# Mutational analysis of a nanobody designed against a MazG-like protein

The starting design was a 126-residue nanobody (VHH) for which modelling found no reliable placement on its target, a MazG-like family protein from Halobacteroidaceae. All structures were computed, and every statement about binding is a prediction drawn from a modelled interface, not a measurement.

Target sequence: MKGYNSKNQKNNITKNLKVIEWLKSELLNSVSHLFKVMLQDSQSKIIDALANLLISTYLLAQRLGISPDKLERKVRDNLQENIDQGHEIEEEYGDLSLLLKHIIKRN

Starting nanobody: QVQLVESGGGLVQAGGSLRLSCAVSGRTSDIRAMGWFRQAPGKEREFVAGIRWRSGRTYVADSAKGRFTISRDNAKNSVYLQMDSLKPEDTALYYCAANPEFFRAGIRKPGGYDYWGQGTQVTVSS

Co-folded model of the target and the binder:
Amino acid sequence: MKGYNSKNQKNNITKNLKVIEWLKSELLNSVSHLFKVMLQDSQSKIIDALANLLISTYLLAQRLGISPDKLERKVRDNLQENIDQGHEIEEEYGDLSLLLKHIIKRN
Amino acid sequence: QVQLVESGGGLVQAGGSLRLSCAVSGRTSDIRAMGWFRQAPGKEREFVAGIRWRSGRTYVADSAKGRFTISRDNAKNSVYLQMDSLKPEDTALYYCAANPEFFRAGIRKPGGYDYWGQGTQVTVSS
């Protein structure tokens, strides 16, 4: 029984590590693709590329043992801190406050 | 790709004044914020003053409030630290720094800045 459990654990760890490597590559590809479609000025392609980048980020976090809830709590905390410290994007556009409000509303 | 050069340090009597300058060169369009830090012998580097580049909002450490003023020259990519009412405890090597980490560390934290100068010595005699 121990050898059986050890073999299954090794296979699961190997699968997870392999998936992590795929997601690392996908994250890089998603950034590259986003930059390419930005040259085309197609809003629909840009939205699609941004969405896939977000999906890849959440999936990678999940494989690293970080739940979407834990990740989003950290995003909220970082947004609040940067707002309080007068981040230049916030002072120019209010974008951090807008994003924070959106994240809080859906929870 | 941003270079920072401090100047204006020296020896001054307690109660005196100095004006430090930080000349900024290179890709100056990338600058978001600048700070002044100081390090006395045997102590850790500490925040003195900072300025947000576009808004002009300034920050001054409690130990320097009312005595030190940070400013930016509109025409010359330069940042200044006007130091008045100097005390012997202000003796330190003063550094300018540019661009705190984008989303993590605030303007007051030394560990997040991308660019640093070599420092200019300020010595305040009693």

Residues are numbered sequentially along each chain, not by an antibody scheme. All mutations were in the binder, and each variant was made from and compared with the current lead, initially the starting design.

## Variant 1

R32G/S55H/Y59N was expected to be a poorer binder than the current lead. It removed a positive charge from CDR1 and, in CDR2, added an imidazole and removed a tyrosine ring. Neither design docked convincingly, so contacts could not explain the difference.

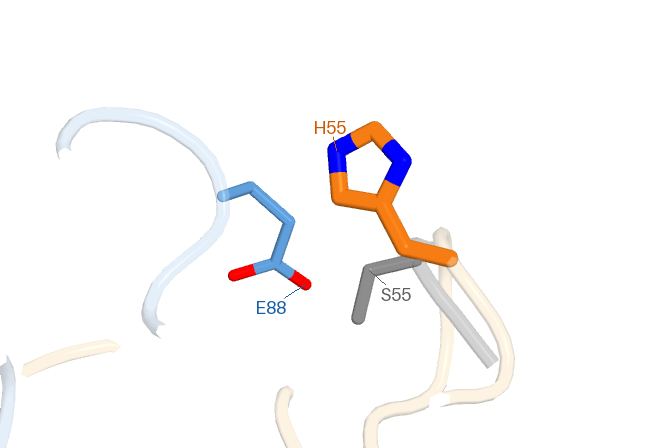
S55H near target E88, with the old binder laid onto the new pose; close-ups show old side chains in gray, new ones in orange and target residues in blue. Dashes in these pictures mark polar contacts in a single prediction; the description keeps to bonds found in a majority of the models.

## Variant 2

As a variant of the current lead, F102L was predicted to bind more weakly. This CDR3 mutation kept a hydrophobic side chain but gave up its aromatic ring. The binding mode remained unresolved.

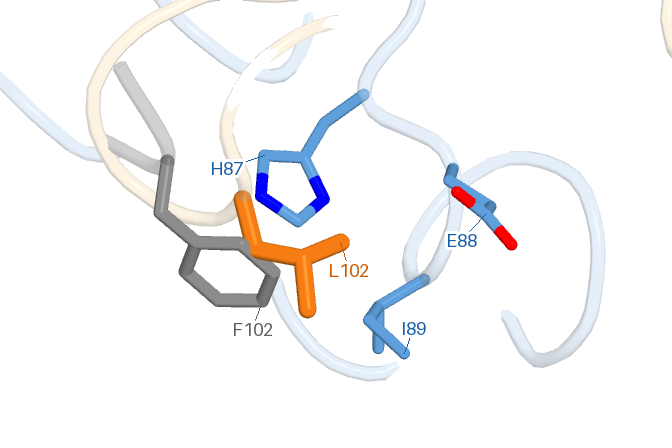
F102L with target H87, E88 and I89.

## Variant 3

R104E was computed to be detrimental. It reversed a charge in CDR3, but without a dependable pose the decline could not be traced to repulsion from any particular target residue.

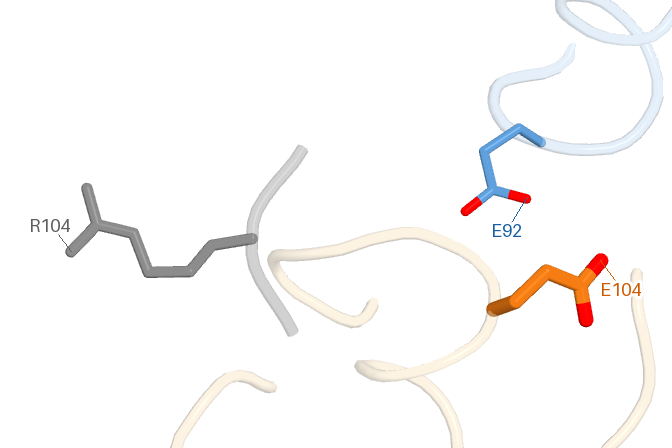
R104E near target E92, with the old binder laid onto the new pose.

## Variant 4

S55T/F103N/I107P was predicted to bind less well than the current lead. It added a methyl group in CDR2 and replaced two hydrophobic CDR3 residues with an amide and a backbone-constraining proline. Placement was still too uncertain to assign contacts.

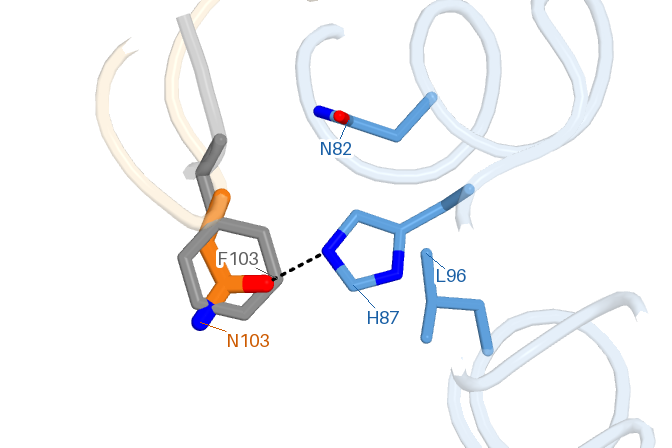
F103N with target N82, H87 and L96.

## Variant 5

Relative to the current lead, R54Q/F102W/G106V was a weaker binder in the model. It neutralized a CDR2 charge and added bulk at two CDR3 positions. Again no trustworthy pose emerged, and the starting design remained the lead.

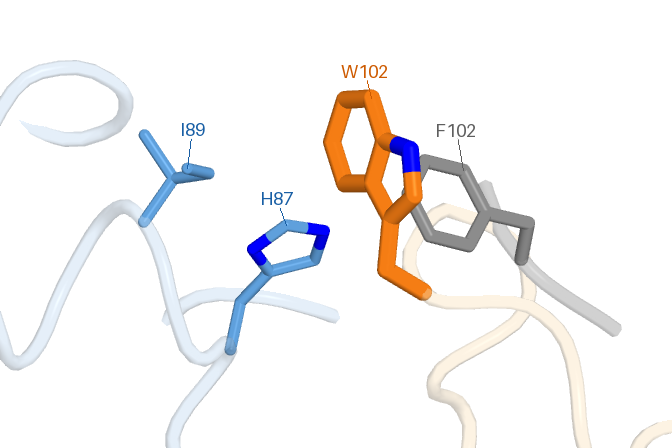
F102W near target H87 and I89, with the old binder laid onto the new pose.

## Variant 6

P100V/R104K/G106N was predicted to be beneficial and became the current lead. With these CDR3 mutations, the nanobody settled around the target's G86–H87 loop and its flanking helices.

Binder N106 hydrogen-bonded to target E81 and packed against Q85, interactions that an amide side chain can offer and glycine cannot. Binder K104 only grazed target N82, and V100 made no consistent contact. Replacing a proline and a glycine may also have reshaped CDR3, so no single mutation could be credited.

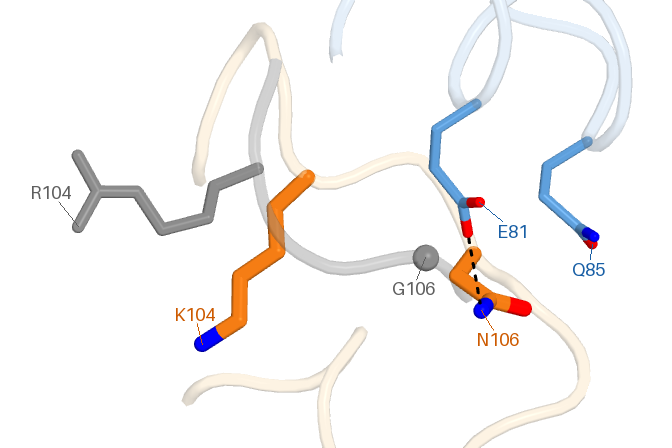
G106N and R104K with target E81 and Q85.

## Variant 7

R52S/Y59E/F102Y was expected to be a far poorer binder than the current lead, and its pose was no longer reliable. In the lead, R52 of CDR2 hydrogen-bonded to the backbone of target Q85 and G86 and rested against G86, a reach that serine lacks. Binder F102 packed against target H87 and I89 and hydrogen-bonded to H87 through its own backbone; tyrosine added a hydroxyl here. Binder Y59 only brushed target Q85 and E91, but glutamate brought like charge near the latter. Any of these changes could have contributed.

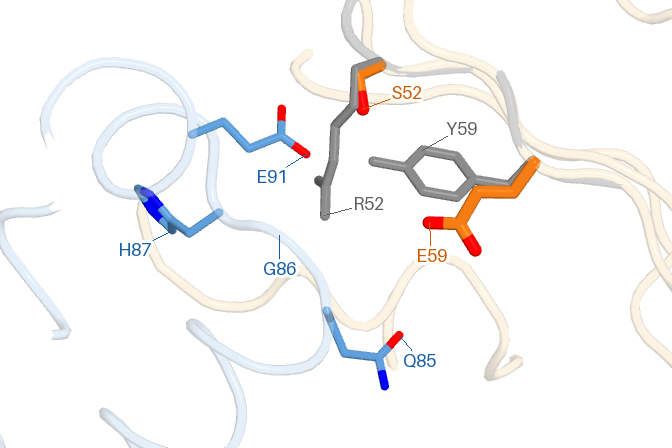
R52S and Y59E near target Q85, G86, H87 and E91, with the variant laid onto the earlier design's pose.

## Variant 8

As a variant of the current lead, D30S was predicted to bind about equally well. Neither aspartate nor serine at this CDR1 position engaged the target consistently, which probably explained why the charge was dispensable. The lead was unchanged.

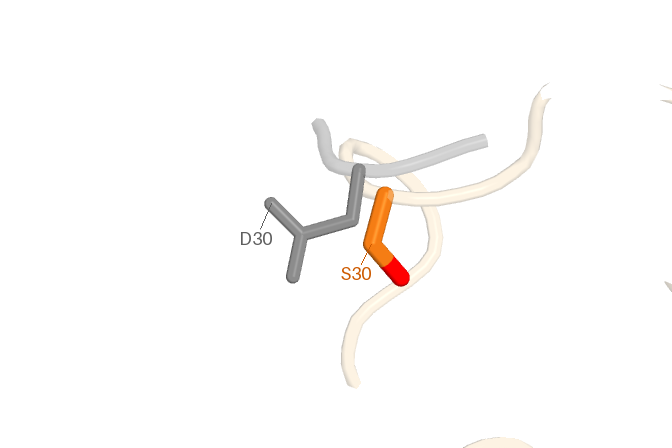
D30S, with no target residue close enough to be drawn.

## Variant 9

R52L/F103H/N106S was computed to be strongly detrimental and left no dependable pose. Leucine at binder position 52 could not reproduce arginine's hydrogen bonds to the target's Q85–G86 backbone. Serine at 106 was perhaps too short to replace asparagine against target E81 and Q85. Binder F103 had only skimmed target N82 and H87. The three effects were not separable.

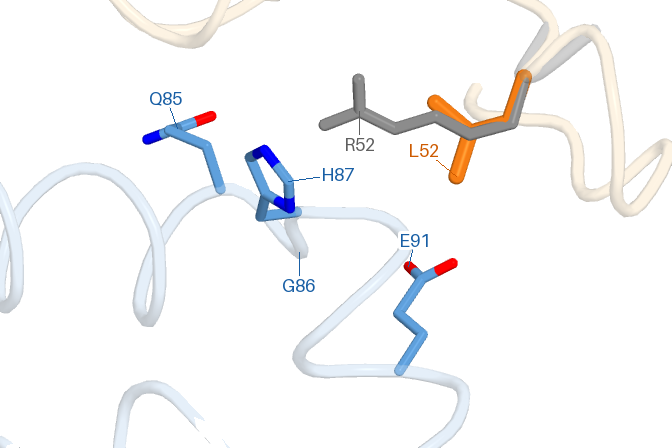
R52L near target Q85, G86, H87 and E91, with the variant laid onto the earlier design's pose.

## Variant 10

S55G/F102D was predicted to bind much less well than the current lead and could not be placed with confidence. Binder S55 had made only glancing contact with target E91, whereas F102 had packed against H87 and I89. Putting a small, charged aspartate in place of that ring, near an acidic target surface, was the more plausible cause, although glycine may also have loosened CDR2.

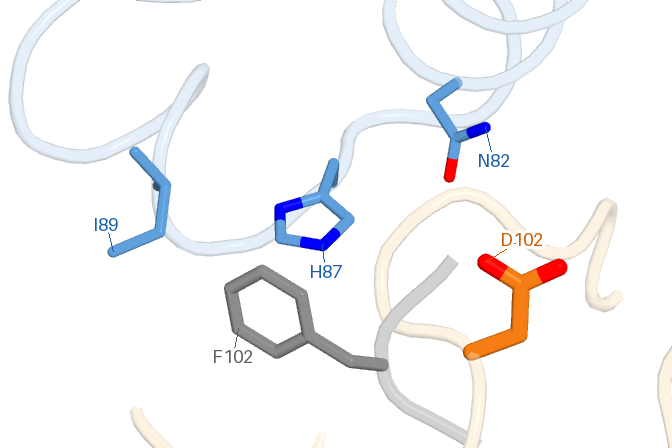
F102D near target N82, H87 and I89, with the variant laid onto the earlier design's pose.

## Variant 11

Against the current lead, S29F/A105S/I107L was about equally effective in the model and was not retained. In CDR3, A105 had packed against target N82, while S105 only brushed N78 and E81. Conversely, L107 packed against target Q85, which I107 had merely grazed. This loss and gain may have cancelled. Position 29 of CDR1 made no lasting contact with either side chain.

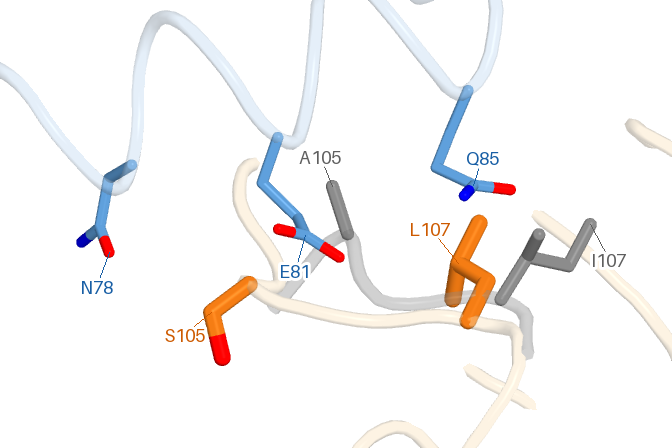
A105S and I107L near target N78, E81 and Q85, with the old binder laid onto the new pose.

## Variant 12

D30S/R52K was predicted to be beneficial and became the current lead. Because D30S alone had been neutral and S30 again made no stable contact, R52K was the probable source of the gain.

Lysine, also a long cationic donor, kept the hydrogen bond to the backbone of target Q85 but gave up arginine's contacts with G86. Elsewhere, binder R32 gained a hydrogen bond to target H87, and binder F102 ceased packing against target I89. This mixed exchange did not clearly account for the improvement.

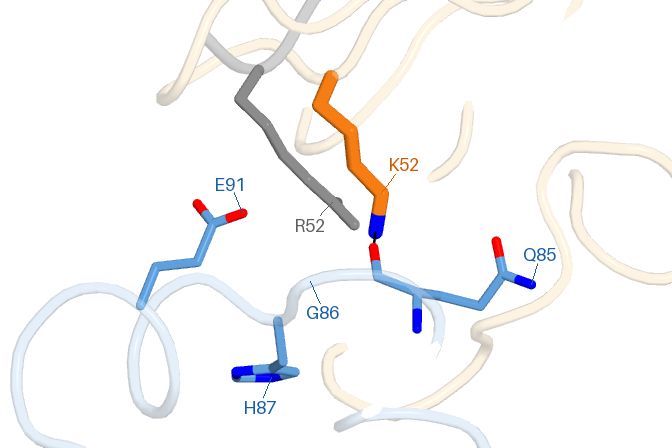
R52K with target Q85, G86, H87 and E91.

## Variant 13

R32Q was expected to be on par with the current lead and was not carried forward. In CDR1, R32 had formed a hydrogen bond to target H87 and a salt bridge with E88, and glutamine kept neither. Binder K52 also lost its bond to the target Q85 backbone. CDR2 apparently compensated at target E88, against which K52 now packed and to which S55 hydrogen-bonded through both backbone and side chain.

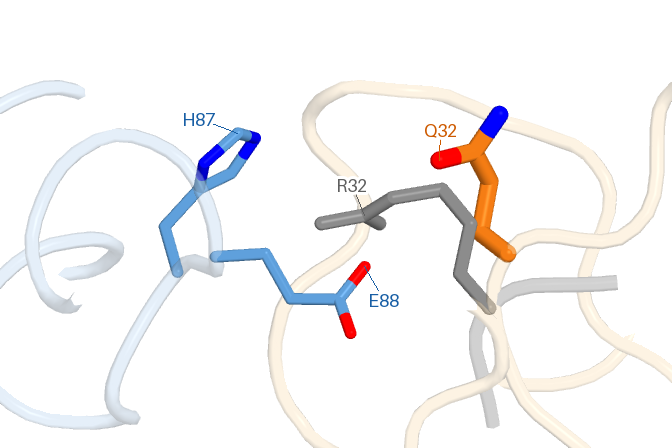
R32Q with target H87 and E88.

## Variant 14

As a variant of the current lead, G112N was predicted to bind more strongly, and it became the new lead. Neither residue at this CDR3 position made steady contact with the target, so the effect was presumably indirect, perhaps through a more restricted loop conformation.

Binder A105 gained a backbone hydrogen bond to target N82 and packing against H87, and binder K109 formed a salt bridge with target E81. These gains apparently outweighed the loss of binder R32's bonds to target H87 and E88 and of binder F103's packing against H87.

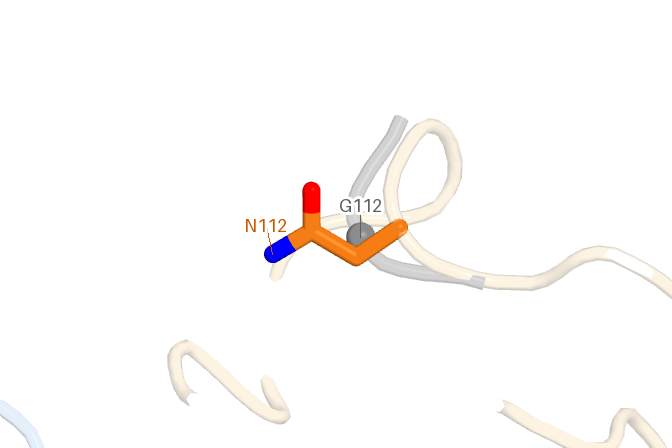
G112N, with no target residue close enough to be drawn.

## Variant 15

K52F/F103T/K109V was computed to be strongly detrimental, with no credible pose. Phenylalanine could not replace binder K52 as a donor to the target Q85 backbone, and valine could not keep binder K109's salt bridge with target E81. Binder F103 had packed against target N82 and hydrogen-bonded to it through the backbone; threonine offered much less packing surface. The damage could not be apportioned.

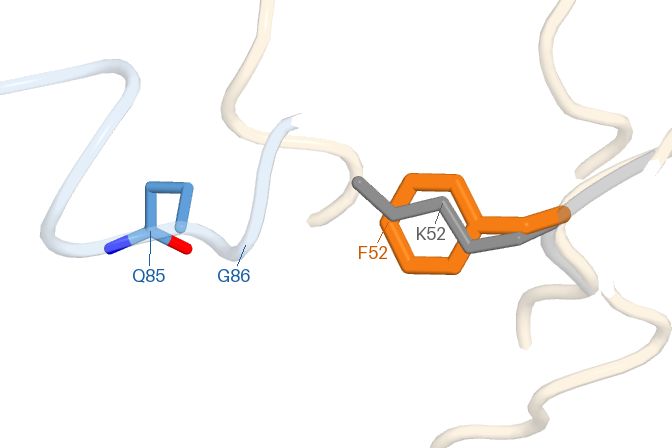
K52F near target Q85 and G86, with the variant laid onto the earlier design's pose.

## Variant 16

F102Q was expected to be a far poorer binder than the current lead, and this mutation alone made the pose unreliable. Binder F102 had packed against target H87 while its backbone hydrogen-bonded to the same residue. Glutamine has the same backbone groups, so the phenyl ring probably held this part of CDR3 in place.

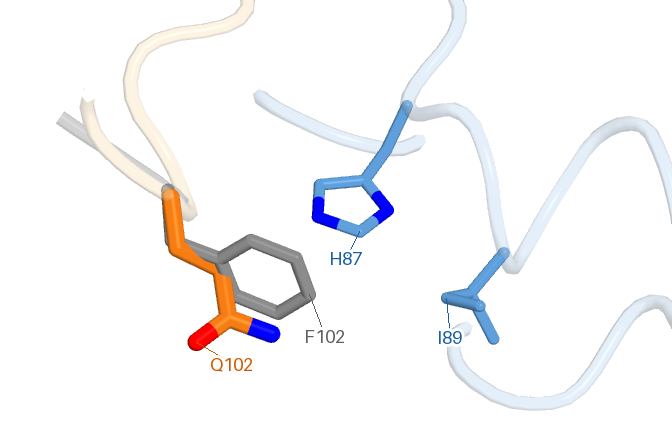
F102Q with target H87 and I89.

## Variant 17

Compared with the current lead, S55L was a stronger binder in the model and was adopted. Binder S55 had no persistent contact, whereas L55 packed against target E88 and E92 and made a backbone hydrogen bond to E88. Leucine probably suited the nonpolar stems of these glutamates. In the same CDR2 loop, K52 gained packing against target E88 and R54 gained a backbone hydrogen bond to it. The salt bridge from binder K109 to target E81 was lost.

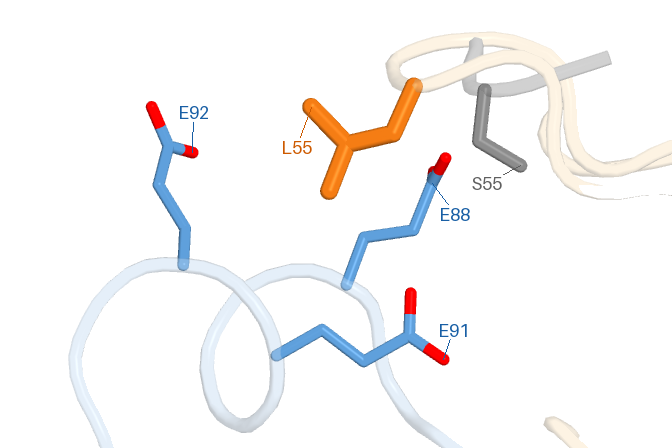
S55L with target E88, E91 and E92.

## Variant 18

I31T/R32Q/R57K was predicted to be beneficial and became the current lead. In CDR1, position 31 had no steady contact before or after, and position 32 only grazed target E88 in both designs. In CDR2, R57 had formed a salt bridge with target E91, which K57 scarcely reached. The contacts did not explain the gain, and although R32Q had been neutral in an earlier lead, no mutation was isolated here.

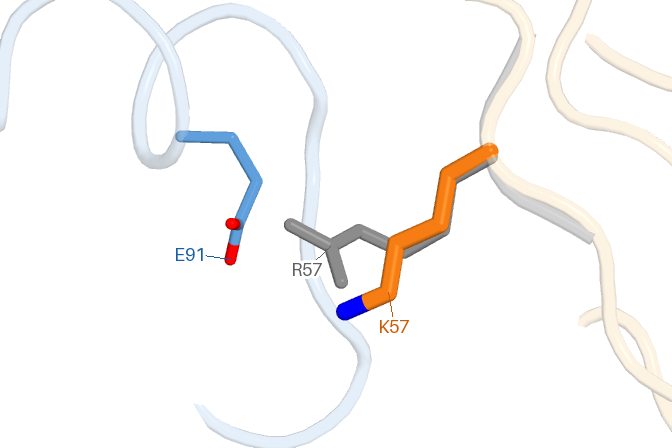
R57K with target E91.

## Final design and target preferences

Variant 18 was the best design overall, with a confidently modelled interface and far better predicted binding than the start. It carried D30S/I31T/R32Q/R52K/S55L/R57K/P100V/R104K/G106N/G112N.

Final nanobody: QVQLVESGGGLVQAGGSLRLSCAVSGRTSSTQAMGWFRQAPGKEREFVAGIKWRLGKTYVADSAKGRFTISRDNAKNSVYLQMDSLKPEDTALYYCAANVEFFKANIRKPGNYDYWGQGTQVTVSS

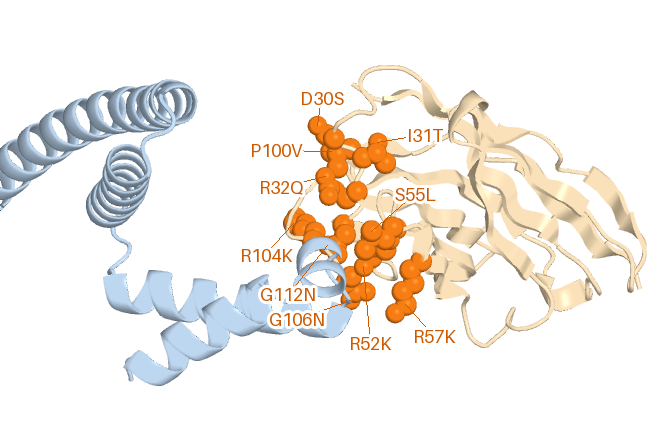
The final complex, with the target in pale blue, the binder in pale orange and side chains that differ from the start as orange spheres.

The predictions favored gripping the target's G86–H87 loop and both flanking helices with backbone hydrogen bonds supported by packing. In binder CDR3, they favored phenylalanine at 102 against target H87, phenylalanine at 103 against N82 and H87, and a small alanine at 105 against N82, Q85 and H87, each also bonding through its backbone. Binder N106 added packing against target Q85, and N112 appeared to help indirectly.

In CDR2, the predictions favored a long cationic donor at 52, preferably lysine, for the target's Q85–G86 backbone, and a hydrophobic leucine at 55 against target E88 and E92. Binder R54 bonded to target E88 through its backbone and formed a salt bridge with E92. Salt bridges from binder positions 32, 57 and 109 proved dispensable in the models despite the acidic surface.

The clearest change to avoid was replacing binder F102, since every variant that did so had poorer predicted binding. Variants with short or nonpolar residues at 52, or polar residues at 103, were also disfavored, although those mutations were tested only in combination.